# Editing a nanobody against a Colwellia PDZ domain-containing protein

The target is a PDZ domain-containing protein from an unclassified Colwellia.

Target sequence: MQYRKKLVILLFVLFSVNSFAGDKKIKIGVTWDYTASGFFSPEVDELIVNKVIANSPAEKAGLKVGDKVLSLEGCNIPGCPASKVKGYLKSDSGTELHLVIENNKGVVENLMITVG

Starting nanobody, numbered sequentially along the chain: QVQLQESGGGLVQAGGSLRLSCAVSGSISSNYDMDWYRQAPGKQRELVASLFVGIGADYADSVKGRFTITRDNAKNTVYLQMNSLKPEDTAVYYCHADSGFNTVYIGEDDYWGQGTQVTVSS

Predicted structure:
Amino acid sequence: MQYRKKLVILLFVLFSVNSFAGDKKIKIGVTWDYTASGFFSPEVDELIVNKVIANSPAEKAGLKVGDKVLSLEGCNIPGCPASKVKGYLKSDSGTELHLVIENNKGVVENLMITVG
Amino acid sequence: QVQLQESGGGLVQAGGSLRLSCAVSGSISSNYDMDWYRQAPGKQRELVASLFVGIGADYADSVKGRFTITRDNAKNTVYLQMNSLKPEDTAVYYCHADSGFNTVYIGEDDYWGQGTQVTVSS
């Protein structure tokens, strides 16, 4: 009885550690500073990178703190409905998101983030 | 851990009103967008209303001017006021919370209630 209980406990511990320790996946890996306006259908006025998480899809795509999003999937900012921006940012794993950004030196870049 | 519990559904005559409530456990309502979805039999679940953190409310075209989403921070509760109800509004209504624009990890970005039935008779 004791040996079987110990084996079950060891299997649960090993399985739990191996199964969950490496499975927490980052979607995009950005937090945003953003503003929006409009009473009925809010539109995003500004979408700026606040933080980029290390080893994230955003970092791999070259997104940097302070980058200003000018377009997300062809939806221009300012003006893109907040619901569309949220929908793109919540795209399924493997989706290729196309961004046009302006960096803090005014250079416009096209970036592609593959959602994790 | 976050839990959402809807209430306030029921049977109502066309032209009538209902107020749905969504009780939210924890501090989620200050950090999460709050949405109402609905699903009629044989149809896909559809977004009805959203309350975006720091922004405001948005509505599906089919409910604009009839439905209002609001939040009571003291009660940690989100409401959907439904006026001028039509038979087409008959559905199970779901409260939904998501981390909005700042979702970091897969699987941590949304929570669903169990749903409350709204039936509008003609």
């Amino acid at each position: 009885m004791q040996y079987r209980k110990k084996l079950v406990i060891l299997l649960f511990v090993l399985f739990s550690v191996n199964s969950f320790a490496g499975d927490k996946k980052i979607k995009i890996g950005v937090t945003w500073d953003y503003t929006a306006s409009g009473f009925f259908s809010p539109e995003v006025d500004e979408l700026i990178v606040n933080k980029v998480i290390a080893n994230s899809p955003a970092e791999k795509a070259g997104l940097k703190v302070g980058d200003k999003v000018l377009s997300l999937e062809g939806c221009n900012i300012p003006g893109c409905p907040a619901s569309k921006v949220k929908g793109y940012l919540k795209s399924d794993s493997g989706t290729e998101l196309h961004l046009v950004i302006e960096n803090n030196k005014g250079v416009v870049e096209n970036l592609m983030i593959t959602v994790g | 851990q976050v839990q959402l519990q809807e209430s306030g559904g029921g049977l109502v005559q066309a032209g009538g009103s209902l107020r749905l409530s969504c009780a939210v456990s924890g501090s989620i309502s200050s950090n999460y967008d709050m949405d109402w979805y609905r699903q009629a039999p044989g149809k896909q679940r559809e977004l009805v209303a959203s309350l975006f953190v720091g922004i405001g409310a948005d509505y599906a075209d089919s409910v604009k001017g009839r439905f209002t989403i609001t939040r009571d921070n003291a009660k940690n509760t989100v409401y959907l006021q439904m006026n001028s109800l039509k038979p087409e509004d008959t559905a199970v209504y779901y409260c939904h919370a998501d981390s909005g624009f700042n979702t970091v990890y897969i699987g941590e970005d949304d929570y669903w209630g169990q749903g409350t039935q709204v039936t509008v008779s003609s």

All structures and binding outcomes here are computational predictions, not measurements.

## 1. Ile106 to Ala

The Ile106 to Ala mutant is predicted to perform worse than the starting design. In the binder's CDR3 loop, Ile106 forms a backbone hydrogen bond with target Lys25 and rests against Lys25 and Lys27. Alanine offers less surface to these long side chains, but the mutant cannot be placed reliably, so the cause is uncertain.

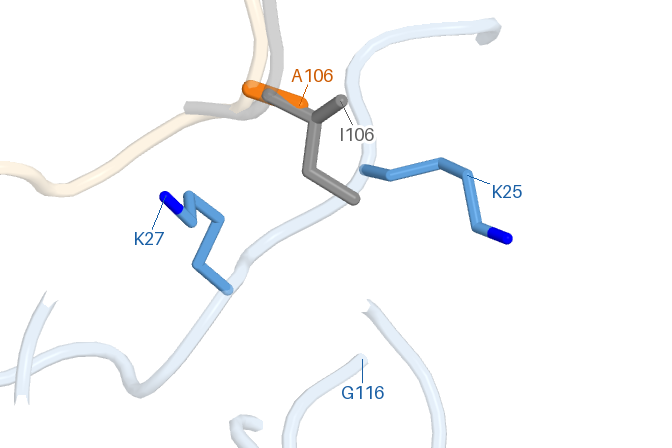
Ile106 to Ala near target Lys25, Lys27 and Gly116, with the old side chain gray, the new one orange and target residues blue. In every panel, a dashed line is a polar contact in that particular model; only those that persist from model to model count as bonds in the text.

## 2. Ile106 to Ser

Ile106 to Ser is a roughly affinity-neutral change in the prediction, and the starting design stays. Serine gives up the side-chain packing but keeps the backbone bond to target Lys25. That bond may matter more than bulk, although the contacts do not explain why serine fares better than alanine.

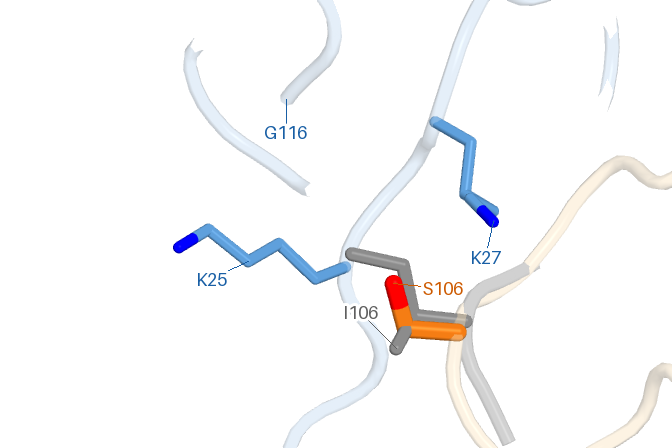
Ile106 to Ser beside target Lys25, Lys27 and Gly116.

## 3. Ser50 to Tyr, Tyr59 to Thr, Asp98 to Asn and Gly100 to Gln

This mutant is predicted to have much lower affinity and is set aside. In CDR2, Ser50 has no consistent target contact, while Tyr59 lies against target Phe40. In CDR3, Asp98 forms salt bridges with target Lys86 and Lys90, which Gly100 only grazes. Neutralizing Asp98 is a plausible cost, but with an unresolved binding arrangement and simultaneous edits, none can be singled out.

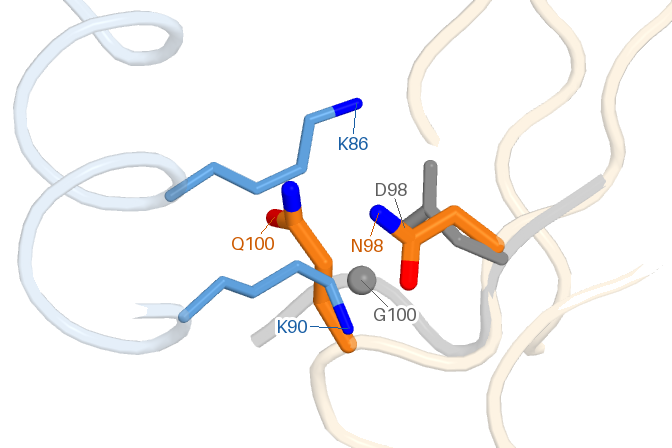
Asp98 to Asn and Gly100 to Gln, laid onto the earlier pose beside target Lys86 and Lys90.

## 4. Tyr105 to Arg

With Tyr105 to Arg, the binder is expected to grip the target less well, so tyrosine stays. Its ring in CDR3 lies against target Lys24 and Ile26, whereas arginine finds no lasting partner. Binder Glu108 also loses its salt bridge to Lys24, and binder Tyr59 leaves target Phe40. A positive charge probably suits this lysine-rich stretch less than a ring does.

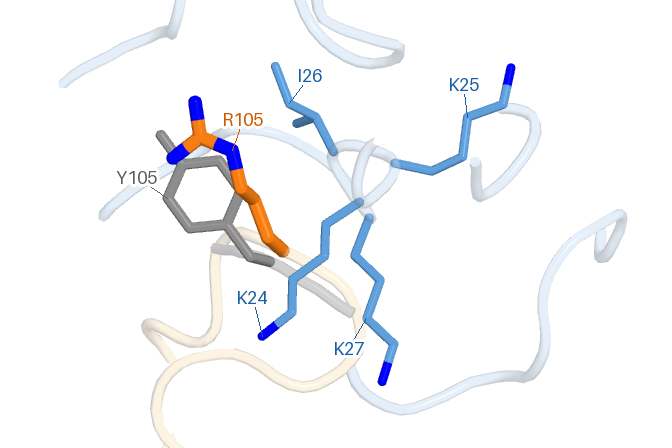
Tyr105 to Arg beside target Lys24, Lys25, Ile26 and Lys27.

## 5. Ile55 to Ser

Ile55 to Ser, in CDR2, is predicted to disfavor binding and is not kept. Isoleucine covers a largely nonpolar patch formed by target Tyr34, Ala36 and Pro42. Small, polar serine would probably leave it exposed, though the mutant yields no dependable structure to check.

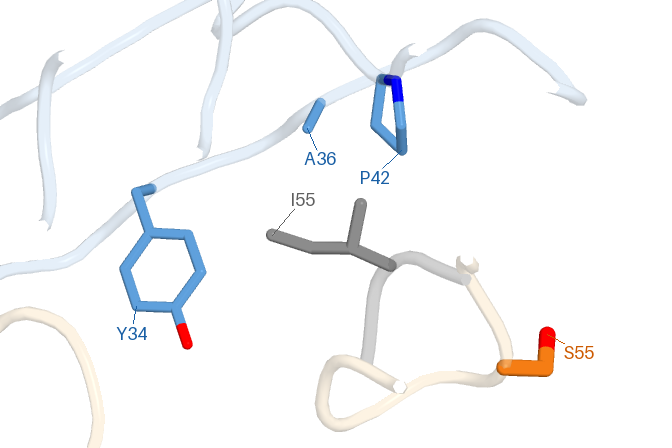
Ile55 to Ser, laid onto the earlier pose near target Tyr34, Ala36 and Pro42.

## 6. Val53 to Thr and Asp58 to Ser

After these CDR2 edits, the modelled interface is plausibly about as stable as before, and neither is adopted. Val53's backbone bond to target Tyr34 disappears, and threonine merely brushes target Lys5. Asp58 bonds to target Ser41 and touches Pro42, while serine only skims Phe40, Pro42 and Ser83. A new backbone bond between binder Ala57 and target Phe39 may compensate.

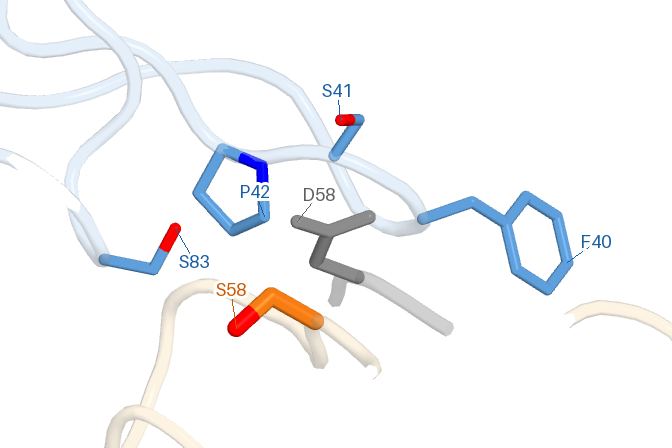
Asp58 to Ser near target Phe40, Ser41, Pro42 and Ser83.

## 7. Tyr105 to Phe and Asp110 to Arg

This CDR3 mutant is predicted to outperform the starting design and becomes the best design so far. Phenylalanine meets target Lys24 and Ile26 just as tyrosine does, suggesting that the hydroxyl is dispensable. Neither residue at binder position 110 holds a steady target contact. The contacts therefore leave the gain unexplained, and both edits go forward.

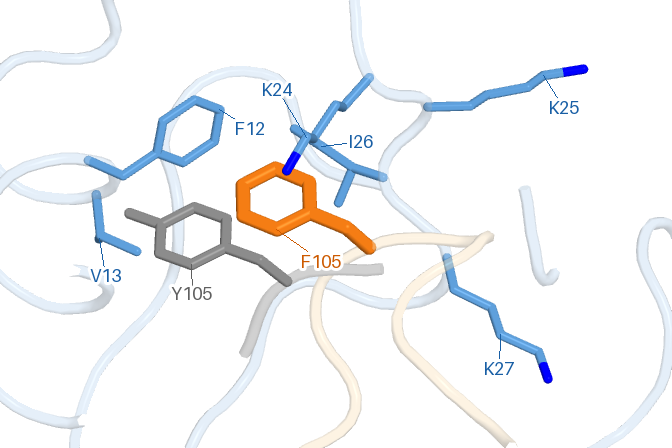
Tyr105 to Phe with target Phe12, Val13 and Lys24 through Lys27.

## 8. Asn31 to Leu, Asp35 to Val, Gly100 to Arg and Asn102 to His

Together, these edits make a strongly affinity-reducing change in the prediction and are discarded. In CDR1, Asn31 has no regular partner, but Asp35 pairs with target Lys86. In CDR3, Gly100's backbone bonds to target Lys90, while Asn102 touches target Thr31 and bonds to the backbone of Trp32. Removing an acid and adding arginine near the lysines could be costly, but no trustworthy pose emerges and blame cannot be divided.

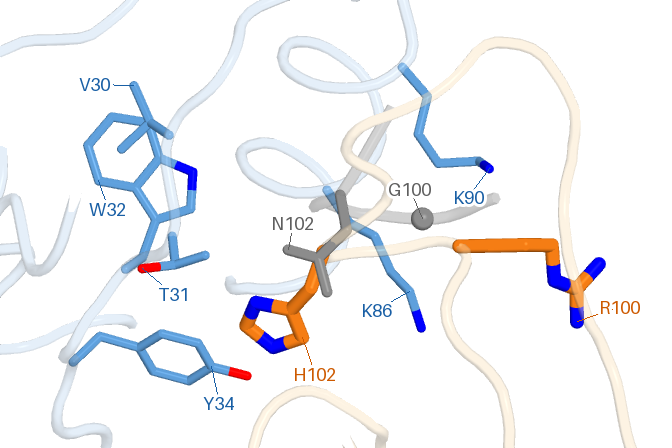
Asn102 to His and Gly100 to Arg near target Thr31, Trp32, Lys86 and Lys90.

## 9. Tyr32 to Ser

Tyr32 to Ser is computed to lower affinity relative to the best design so far and is dropped. Neither side chain at this CDR1 position consistently reaches the target, so the contacts offer no explanation. The ring might instead support the binder's own loops.

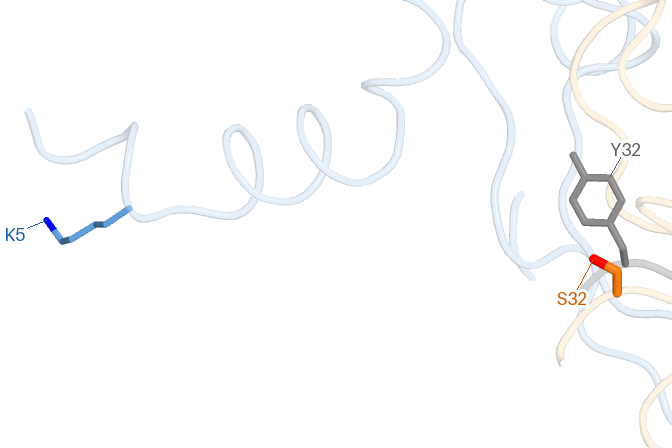
Tyr32 to Ser, with target Lys5.

## 10. Gly26 to Phe, Ile28 to Tyr, Val53 to Leu and Asp98 to Glu

With these edits, the binder's predicted grip is far weaker, and none is retained. The CDR1 positions 26 and 28 lack stable target contacts before and after, and Leu53 preserves the backbone bond to target Tyr34. The longer Glu98 still touches both target Lys86 and Lys90 but loses the salt bridge to Lys90, which now bonds to binder Ser99's backbone.

Farther along CDR3, Val104 loses its backbone bond with target Lys27, and Phe105 leaves target Lys24 and Ile26. This loosening may account for the decline, but which edit causes it is unknown.

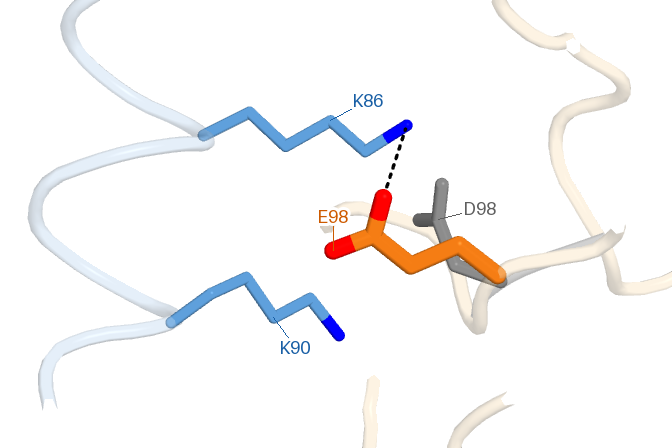
Asp98 to Glu beside target Lys86 and Lys90.

## 11. Ser30 to Thr and Asn102 to Ser

This pair is expected to disfavor binding and is not carried forward. Position 30 in CDR1 has no persistent contact either way. Ser102 gives up asparagine's contacts with target Thr31 and Trp32, bonding through its backbone to target Lys90 instead. Binder Asp98 loses Lys90, and binder Val104 loses its backbone bond with target Lys27. Serine may be too short to reach Trp32, though that edit is not tested alone.

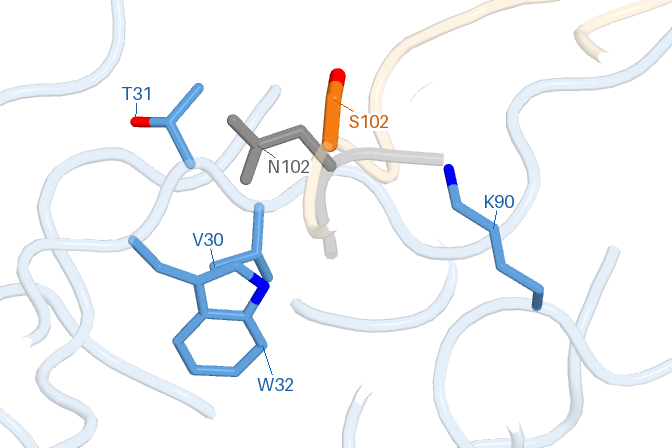
Asn102 to Ser near target Val30, Thr31, Trp32 and Lys90.

## 12. Ile106 to Val

After Ile106 to Val, the predicted interface is plausibly more stable, giving a new best design so far. Valine keeps the backbone bond with target Lys25 and nestles against both Lys25 and Lys27, where isoleucine in this background rests only against Lys27. The gain comes despite lost salt bridges from binder Asp35 to target Lys86 and binder Asp109 to Lys27. Valine's compact, strand-favoring shape may fit well, though size alone cannot explain the alanine and serine results.

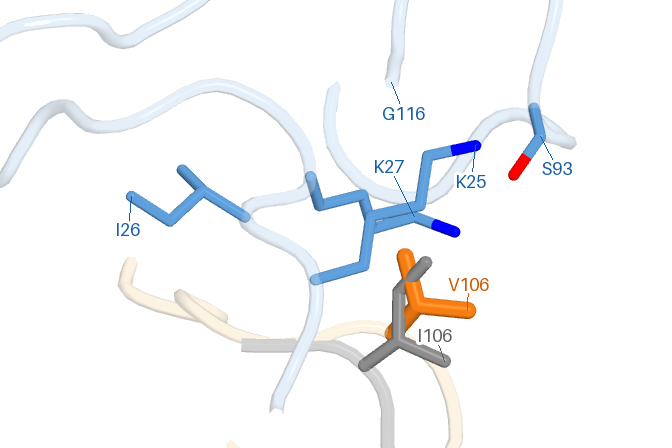
Ile106 to Val near target Lys25, Ile26 and Lys27.

## 13. Asn102 to Asp

The Asn102 to Asp mutant is predicted to perform worse than the best design so far, which stands. Aspartate preserves the contacts with target Thr31 and Trp32 and adds a backbone bond to target Lys90. Binder Asp35 regains target Lys86, and binder Asp58 engages target Ser41. However, binder Tyr59 and Lys64 lose target Phe40, and binder Thr103 loses its bond to Lys90. These mixed changes give no clear reason for the decline.

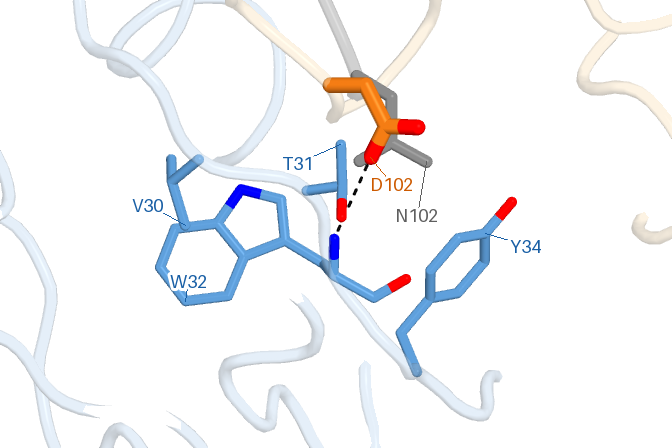
Asn102 to Asp beside target Val30, Thr31, Trp32 and Tyr34.

## 14. Asp33 to Phe, Ala57 to Thr, Asn102 to Asp and Phe105 to Tyr

This combination is a predicted affinity-enhancing change, and all its edits enter the best design so far. In CDR1, Phe33 replaces a salt bridge to target Lys86 with packing against that lysine, while binder Asp35 regains the charge pairing. In CDR2, Ala57 only brushes target Phe40 and Pro42, but Thr57 forms backbone bonds with target Phe39 and Ser41. Binder Asp58 shifts from Pro42 to Ser41, and binder Val53 and Tyr59 lose their backbone bonds to the target.

Asp102 makes the same contacts as in the previous mutant, and Tyr105 keeps target Lys24 and Ile26. Since Asp102 alone is unfavorable, the gain presumably depends on its companions, individually or in combination.

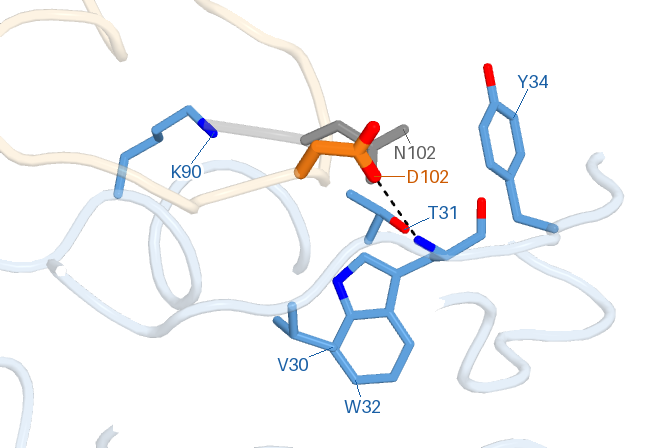
Asn102 to Asp near target Thr31, Trp32, Tyr34 and Lys90.

## 15. Asn31 to Ile

Asn31 to Ile is computed to raise affinity and is kept in the best design so far. Neither residue has a steady target contact, so the effect is probably indirect, perhaps through the shape of CDR1. Binder Phe33 gains target Ala82, binder Phe52 trades target Ser83 for Tyr34, and binder Phe101 gains target Leu47. Meanwhile, binder Ile55 leaves target Tyr34 and Ala36.

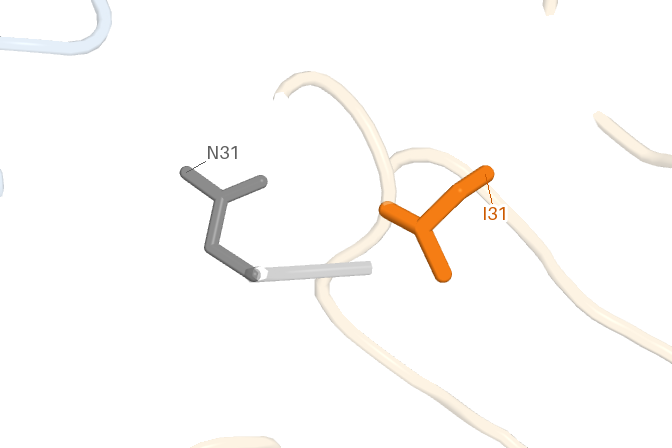
Asn31 to Ile, with the old binder laid onto the new pose and no target residue close enough to draw.

## 16. Phe52 to Met

With Phe52 to Met, the binder is predicted to grip far less well than the best design so far, so phenylalanine stays. Its ring in CDR2 spans target Tyr34, Pro42 and Ala82. Methionine loses Tyr34, although binder Ile55 picks it up. Binder Phe33 also loses Ala82, and binder Phe101 loses target Leu47. A rigid ring apparently organizes this cluster better than a flexible chain.

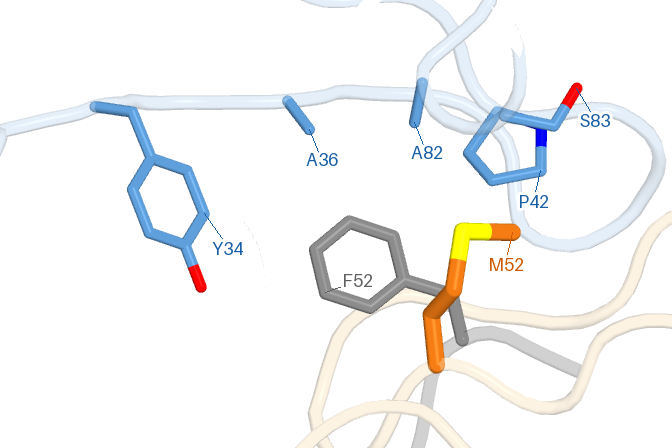
Phe52 to Met among target Tyr34, Ala36, Pro42, Ala82 and Ser83.

## What the predictions favor

The best design overall is mutant 15, with a confidently modelled interface and far better predicted binding than the start. It carries Asn31 to Ile, Asp33 to Phe, Ala57 to Thr, Asn102 to Asp, Ile106 to Val and Asp110 to Arg.

Final sequence: QVQLQESGGGLVQAGGSLRLSCAVSGSISSIYFMDWYRQAPGKQRELVASLFVGIGTDYADSVKGRFTITRDNAKNTVYLQMNSLKPEDTAVYYCHADSGFDTVYVGEDRYWGQGTQVTVSS

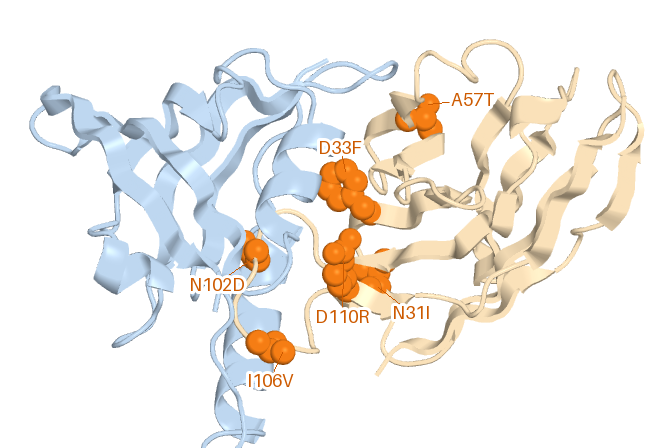
The final complex, with the target pale blue, the binder pale orange and side chains that differ from the start as orange spheres.

The predictions favor a CDR3 whose residues 103, 104 and 106 make backbone bonds along the target between Lys25 and Val30. Binder position 105 suits an aromatic ring, 106 does best with valine, and 102 reaches target Trp32 as asparagine or, depending on the other edits, aspartate. Binder Phe101, never edited, sits among target Trp32, Tyr34, Val44, Leu47, Val85 and Leu89.

Around this core, the favored design has a ring at binder position 52, a nonpolar side chain at 55, isoleucine at 31, and backbone bonds from 57 to target Phe39 and Ser41. Binder acids meet target lysines: Asp35 and Asp98 pair with Lys86, Glu108 with Lys24, and Asp109 with Lys27.

The predictions argue against methionine at binder position 52, serine at 32 or 55, arginine at 105 and alanine at 106. Changes at 98 and 100 also warrant caution, although they appear only in combined mutants.